Reading the interface of a minibinder against a UspA domain

The target is a UspA domain-containing protein from Halobacteria, and its sequence here may cover just one domain. The site combines a strand near the target's C-terminus with neighboring helices and loops.

Target sequence: MYQIVVPVDDDVDRAVAQARYVTELPGDPNEVSVIVAHAYRDTNRTTENPDEESQAVIEAINCLRDAGMAVEQRELYVPVAESILDLTADVDADAIVMSGRKRSPTGKALFGSVTQSVVLDATVPVTVVSVE

Starting minibinder, 94 residues: SKVTITADLTPDSVTFRWKAKDLKKAQKYLGDGLDIFFKVLAKYDFSDDSSTIVALNPGKGELIITFKSENQAKLLKELKDEVIKKSEDWFKNN

The predicted pose of the binder on its target:
């Protein structure tokens, strides 16, 4: 079983891009297991259902399950980069799939600070998916 | 050479592969490859719907970058040729 950690933020388009990238990997989706990981912010009265999952998480999970992959969800803690690395080690993951920021016209700065920290410290392959 | 680079070109994409021989220095060398790619890319005016996928594996000494831009075959070839040239020149001297 090939285990992938997919940390998602609250941006639905980035989360779907990460999920789609995973579904397009070569091989049998039945041999792939995905952990969708997310840090819920502390907003004490911002929702009608405080236990409600983020839309980005929902859409990423739906995309992956529709492709036939096993999917579970995990919560991340702050600092988020450290939490991603700890989770990756704890589940003995084979890879991490992150999102990147929109590329500037000069081509600078593909990565946000969380993504850069994970790329620099990870002991497994890290893929960064960027969309315009 | 410390780092080799290859590339595969299609009408809609180019995929670059850097391979570092010295795994203890791989993170630095592959970071240099990544920097070269983005510095060269910045010289070209690709469409807003382009995309970049970066896969970095320091444990294998491998950096893979896939850049997609539909119907830009001539610019993609120019990007390919310049990234290869700049990478080969850099790692020959560093």
């Amino acid at each position: 079983m090939y285990q992938i950690v997919v940390p998602v933020d609250d941006d639905v388009d980035r989360a779907v891009a990460q999920a789609r990238y995973v579904t397009e990997l070569p091989g049998d989706p039945n041999e792939v297991s995905v952990i969708v990981a997310h840090a819920y912010r502390d907003t004490n009265r911002t929702t009608e259902n405080p236990d409600e999952e983020s839309q980005a998480v929902i859409e990423a999970i739906n995309c992956l399950r529709d492709a036939g992959m096993a999917v579970e969800q995990r919560e991340l803690y702050v600092p988020v980069a450290e939490s991603i690395l700890d989770l990756t080690a704890d589940v003995d993951a084979d890879a991490i799939v992150m999102s990147g920021r929109k590329r500037s016209p000069t081509g600078k700065a593909l990565f946000g600070s969380v993504t850069q920290s994970v790329v620099l410290d990870a002991t497994v392959p890290v893929t960064v998916v960027s969309v315009e | 050479s410390k780092v080799t680079i290859t590339a595969d070109l299609t009408p809609d994409s180019v995929t670059f592969r850097w391979k570092a021989k010295d795994l203890k220095k791989a993170q630095k060398y592959l970071g240099d490859g990544l920097d070269i790619f983005f510095k060269v890319l910045a010289k070209y005016d690709f469409s807003d719907d382009s995309s970049t996928i970066v896969a970095l594996n320091p444990g294998k000494g491998e950096l893979i970058i896939t850049f997609k831009s539909e119907n830009q075959a001539k610019l993609l070839k120019e990007l390919k040729d310049e990234v290869i040239k700049k990478s080969e020149d850099w790692f020959k001297n560093n």

The binder's third strand pairs with the target strand at V126, V128 and S130, while its first helix lies against target R103, L110, F111 and L120. All structures and outcomes here are computed predictions about the interface, not measurements. Each trial mutates the best design so far, called the working design, and is compared with it.

Does the F38Q variant hold the target more tightly? Seemingly yes, and the predicted gain is large. Both side chains reach from the first helix to target L110, but with glutamine, binder F37 also meets L110 and binder Q27 gains a hydrogen bond to the backbone of target V119. The slimmer residue may let the helix settle better. F38Q is carried forward.

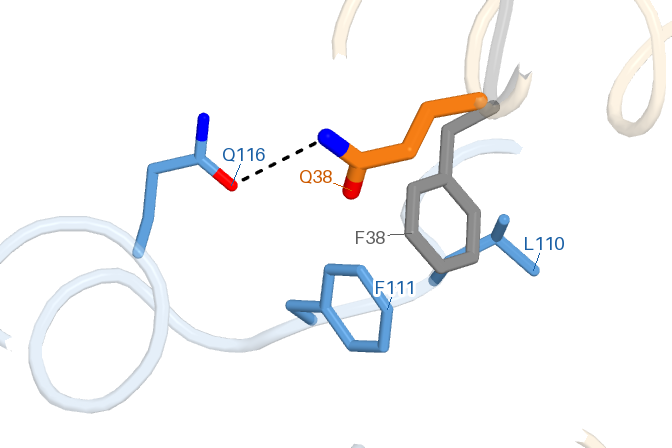
F38Q near target L110, F111 and Q116, with the old binder laid onto the new pose, the old side chain gray, the new one orange and target residues blue. Dashes in these pictures mark polar contacts in a single prediction; the description keeps to bonds found in a majority of the models.

Suppose G31Y with T52L is said to make a better binder. Should you agree? No, the prediction is about equal. Y31 in the first helix rests on target L120 and L52 in the third strand reaches target L110, but binder Q27 loses its bond to target V119 and its packing against L120. Gains and losses may cancel, and neither mutation is kept.

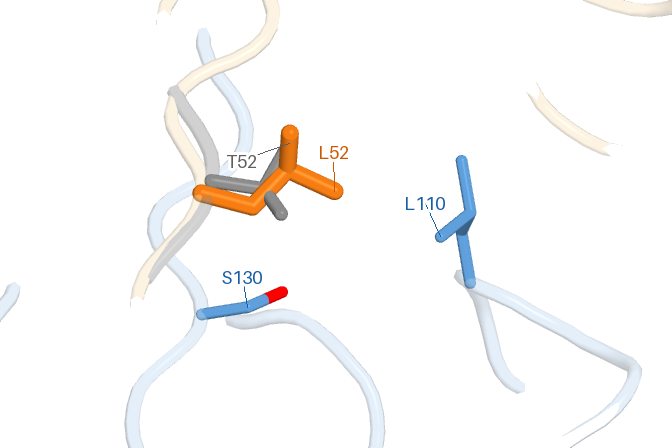
T52L beside target L110 and S130.

Does P58F gain or lose affinity? It loses predicted affinity. The loop proline only grazes target A122 through P125, whereas phenylalanine leans on target V119. Binder Q27 loses its bonds to the backbone of target V119 and A122, which suggests that the ring crowds this corner.

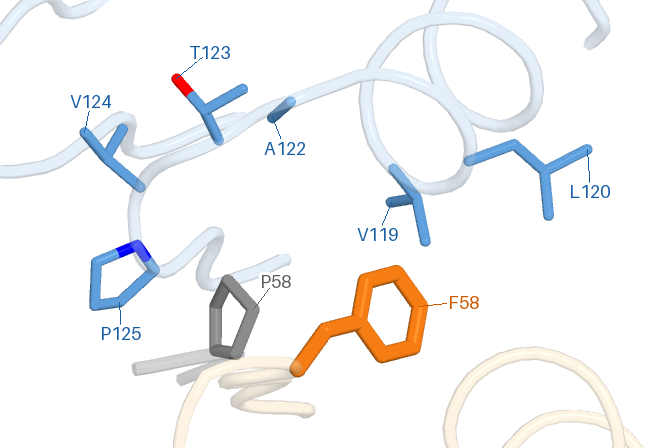
P58F among target V119, L120 and A122 through P125.

What happens to binding with L34D and T52I? It is predicted to get much weaker. I52 keeps the strand pairing and touches target R103, but D34 in the first helix gives up leucine's contact with target F111, and binder Q27 and F37 lose contacts too. A charge facing an aromatic ring is the likelier culprit, though the mutations come together.

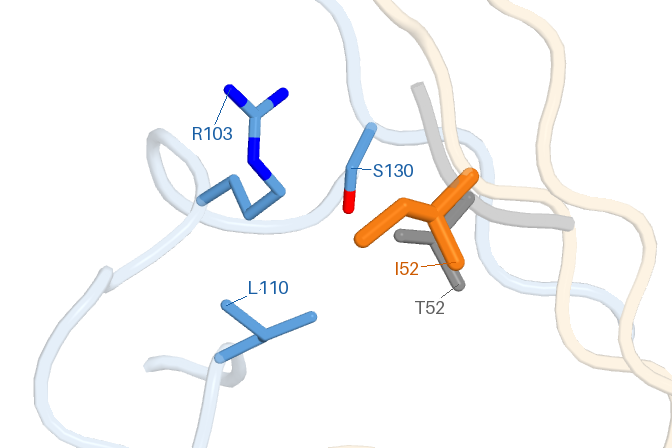
T52I with target R103, L110 and S130.

How does binding shift, if at all, with L34E? The prediction shifts far downward. This variant cannot be placed reliably on the target, so its contacts are unknown. The result fits the idea that target F111 needs a nonpolar partner rather than an acid.

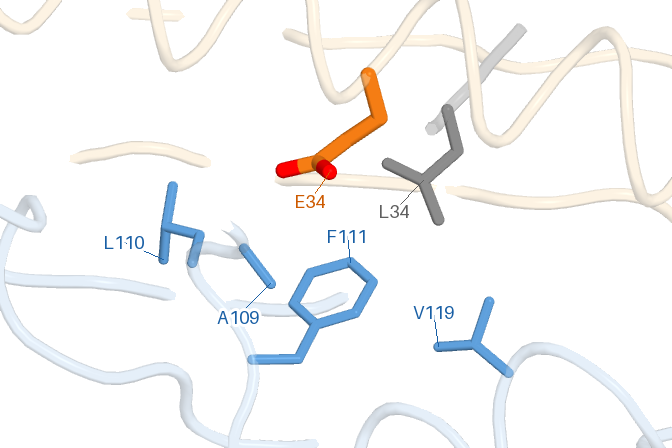
L34E with target A109, L110, F111 and V119.

Do I53K and N57F, both in the third strand, tighten the grip? Seemingly not; the modelled grip loosens greatly. Isoleucine lies against target Y21 and V129, while lysine only brushes Y21 and V128. F57 meets target P125 just as asparagine does. Lost hydrophobic packing at binder position 53 is a plausible cause, but neither mutation is tested alone.

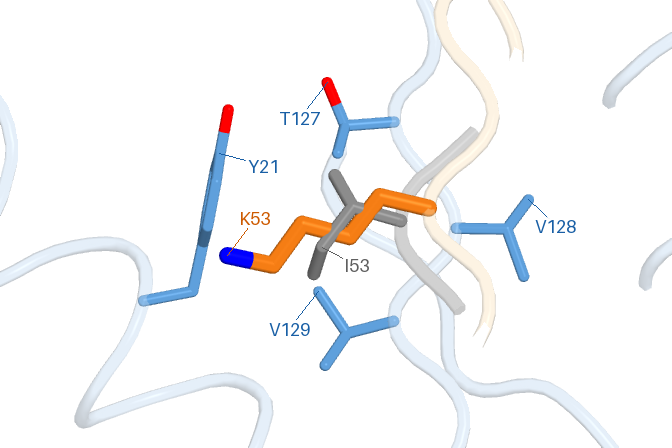
I53K near target Y21, T127, V128 and V129.

Would you agree that N57D beats the working design? You should, as it is predicted to bind better. Aspartate sits against target P125 just like asparagine, so the contacts do not explain the gain. N57D is carried forward.

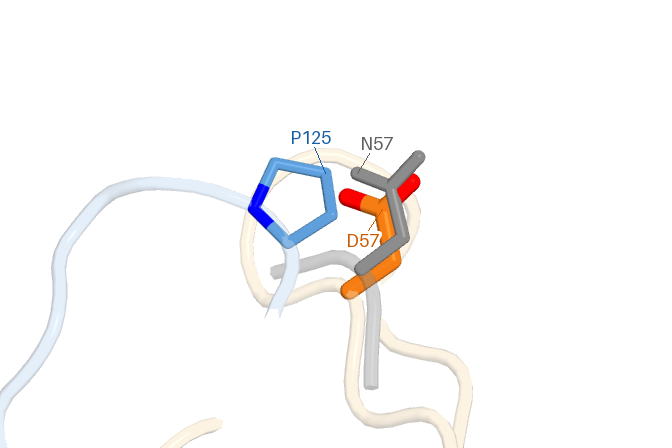
N57D beside target P125.

Is affinity gained or lost with L41Y and A55T? It is gained, by the prediction. In the working design, L41 of the first helix has no lasting contact, whereas tyrosine covers target L110 and hydrogen-bonds to target R103. On the third strand, threonine turns alanine's faint contact into a hydrogen bond with target T127. The backbone of binder Y44 also bonds to R103. Either mutation may be responsible, and both are carried forward.

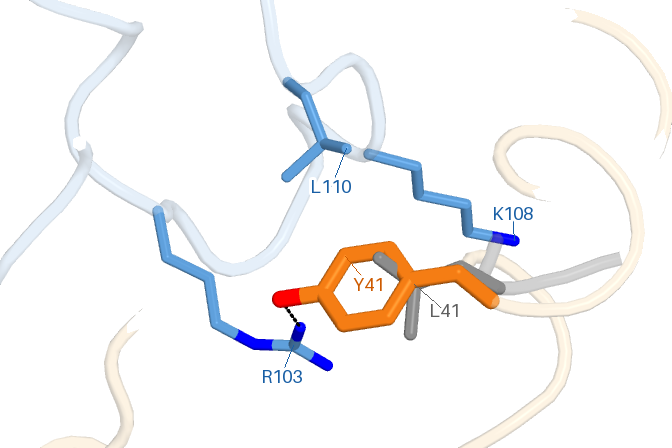
L41Y with target R103, K108 and L110.

What happens if we go with Y44E? Nothing really; predicted binding is roughly unchanged. This loop position and binder Y41 both lose their hydrogen bonds to target R103, suggesting that those bonds contribute little. The working design keeps Y44.

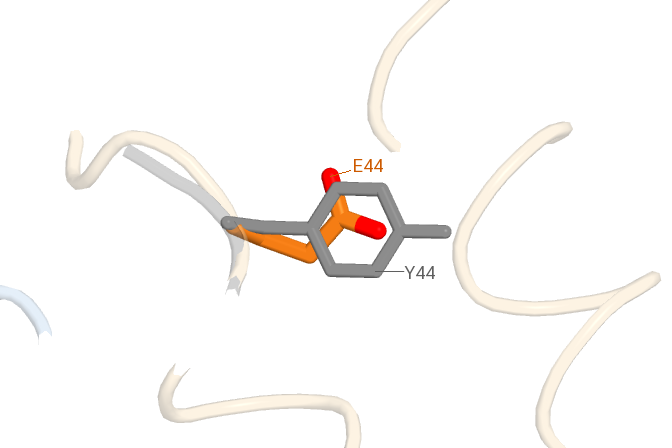
Y44E, with no target residue near enough to draw.

Which way, if any, does binding move with Y41G and L56P? It moves sharply down in the prediction. Glycine gives up the bond to target R103 and most contact with L110. Proline in the third strand lacks an amide hydrogen, loses the backbone pairing with target V126 and touches A122 instead of V119. The binder shifts, and its Q27 trades bonds to target V119 and L120 for one to D121. Both mutations could contribute.

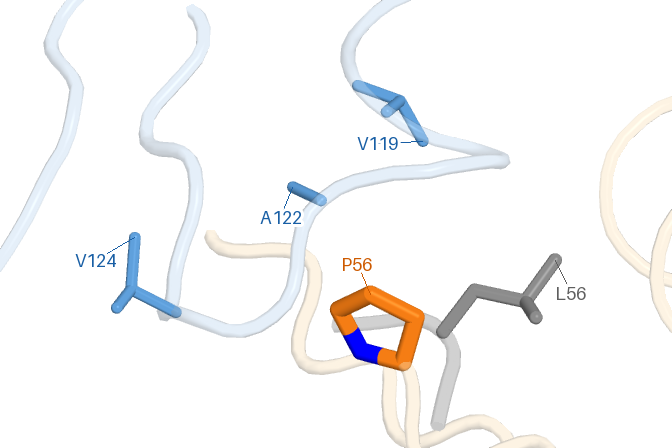
L56P near target V119, A122 and V124, with the old binder laid onto the new pose.

Does the variant with Q38K and S51T hold on more tightly? Seemingly not; its computed grip stays similar. K38 exchanges packing against target L110 for a hydrogen bond to target Q116. In the third strand, T51 eases away from target V131 while binder I53 picks up target V129. These look like even trades, and neither mutation is kept.

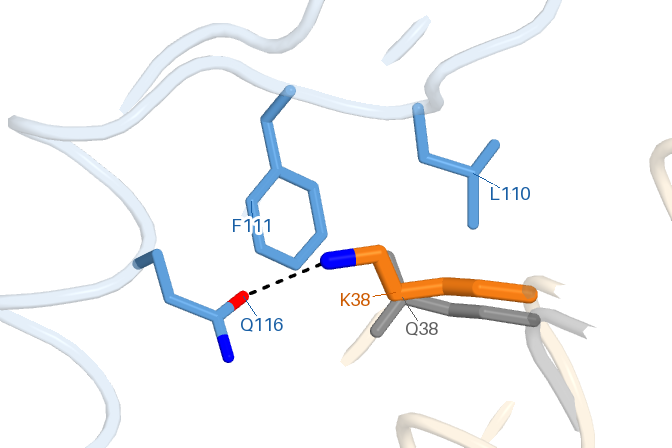
Q38K with target L110, F111 and Q116.

Take the claim that Q27F makes a better binder. Agree or disagree? Disagree; it is predicted to bind worse. From the first helix, glutamine hydrogen-bonds to the backbone of target V119, L120 and A122. Phenylalanine still rests on L120 but cannot make these bonds, which probably explains the loss.

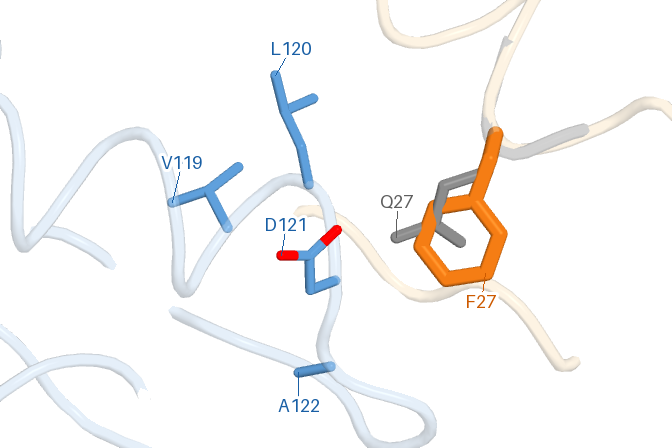
Q27F beside target V119, L120, D121 and A122.

Does T52I alone gain or lose affinity? Neither; expected affinity is about the same. Both residues touch target L110 and pair with target S130 through the backbone, though binder S50 loses its backbone bond to target E132. T52 stays, and this tolerance points to L34D as the trouble in the earlier pair.

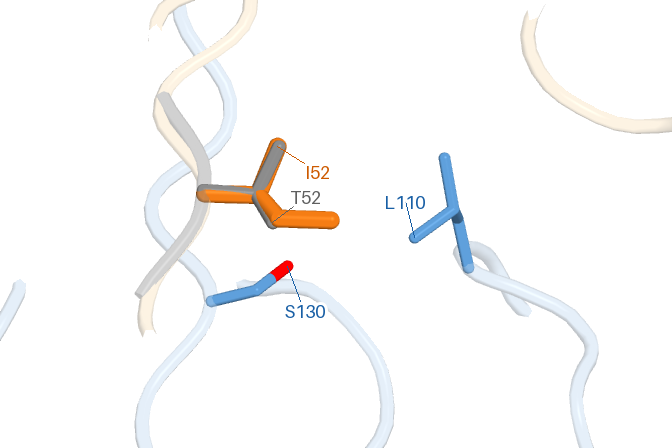
T52I beside target L110 and S130.

What does F46W do to binding? Very little is predicted to change. Either ring at this loop position only skims target R103, and the bond from binder Y44 to R103 again disappears without evident cost. F46 stays.

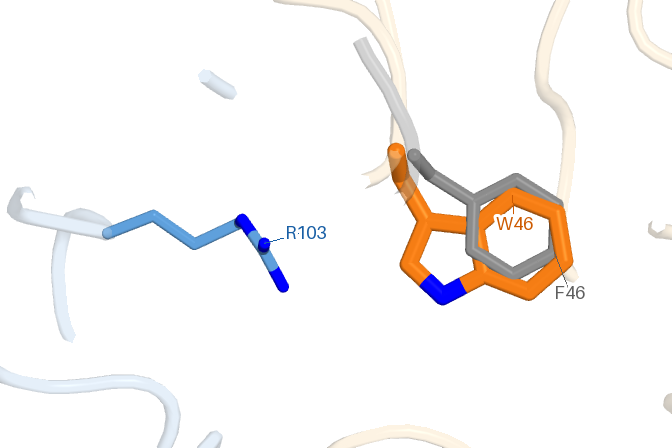
F46W near target R103.

How does binding shift, if at all, with S51T and L56M? In the model it hardly shifts. Methionine preserves leucine's packing against target V119 and its backbone pairing with V126. T51 again loosens from target V131 as binder I53 meets target V129. Neither mutation is kept.

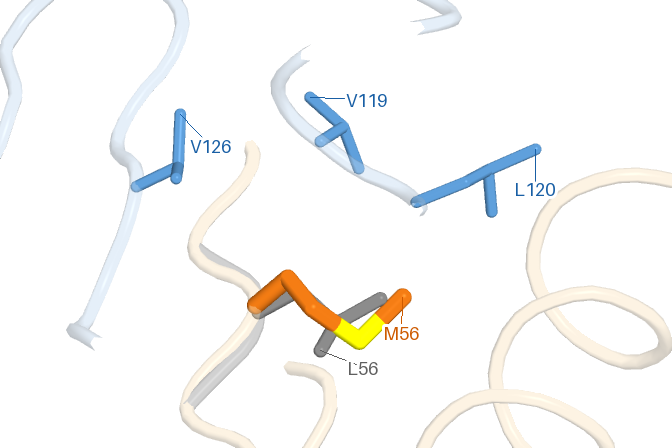
L56M, from the paired variant, with target V119, L120 and V126.

Does L56M by itself give a tighter hold? Seemingly not; the predicted hold is similar. Contacts with target V119 and V126 persist, so one nonpolar side chain appears to stand in for another of like size. L56 stays.

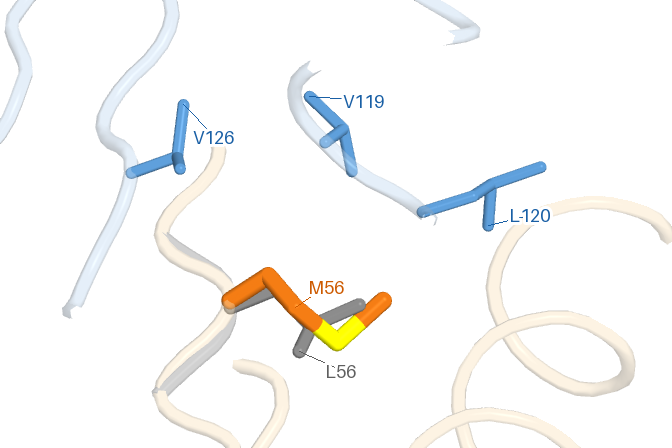
L56M alone, with target V119, L120 and V126.

Would you accept that L79F improves on the working design? You should not; it is computed to be about equal. Neither residue at this second-helix position steadily touches the target. Binder Y41 and Y44 lose their bonds to target R103, once more with little effect. L79 stays.

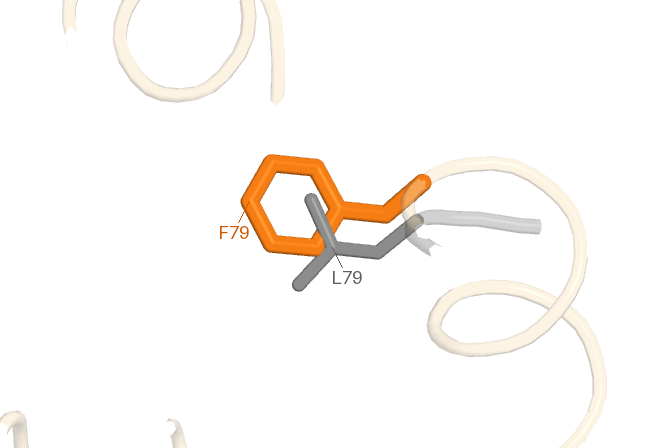
L79F, with no target residue close enough to show.

Is affinity gained or lost with L56E? Predicted affinity is lost. Glutamate keeps the contacts with target V119 and V126, but binder Q27 loses its bond to V119 and binder P58 its packing against target V124. Since methionine is tolerated here, the likely problem is a charge in a nonpolar spot.

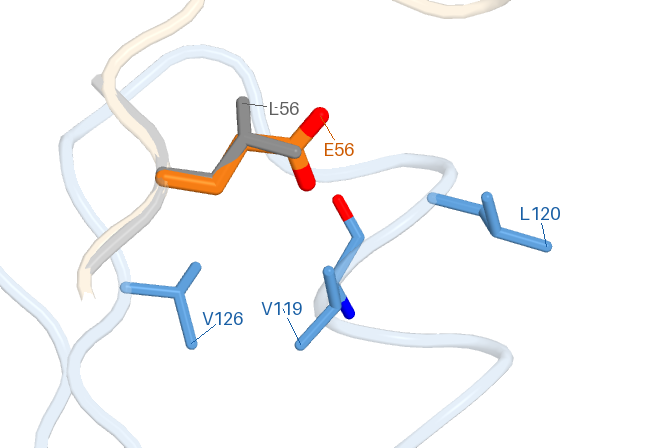
L56E with target V119, L120 and V126.

The best design of the series carries F38Q, L41Y, A55T and N57D, and is predicted to bind far better than the start.

Final sequence: SKVTITADLTPDSVTFRWKAKDLKKAQKYLGDGLDIFQKVYAKYDFSDDSSTIVTLDPGKGELIITFKSENQAKLLKELKDEVIKKSEDWFKNN

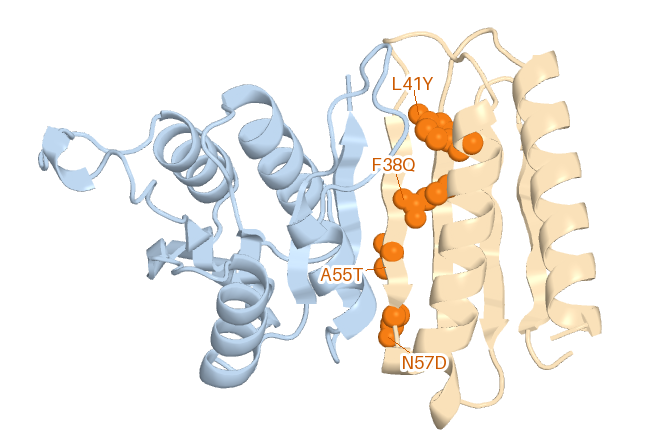
The whole final complex, with the target pale blue, the binder pale orange and side chains that differ from the start as orange spheres.

The predictions favor a binder whose backbone pairs with the target strand, joining binder S50, T52, V54 and L56 to target E132, S130, V128 and V126. Around it they favor nonpolar side chains: L34 and V54 against target F111, I53 against target Y21, and leucine or methionine at position 56 against target V119. Polar residues suit other places, with Q27 bonding to the target backbone around L120, glutamine preferred to phenylalanine at 38 and aspartate to asparagine at 57. Binder Y41 and T55 help as a pair, reaching target L110 and T127, while hydrogen bonds to target R103 appear dispensable.

The predictions argue against acids at binder positions 34 and 56, and against phenylalanine at 27, 38 or 58. On the evidence of paired mutations only, they also disfavor lysine at 53 with phenylalanine at 57, and glycine at 41 with a proline that interrupts the strand pairing at 56.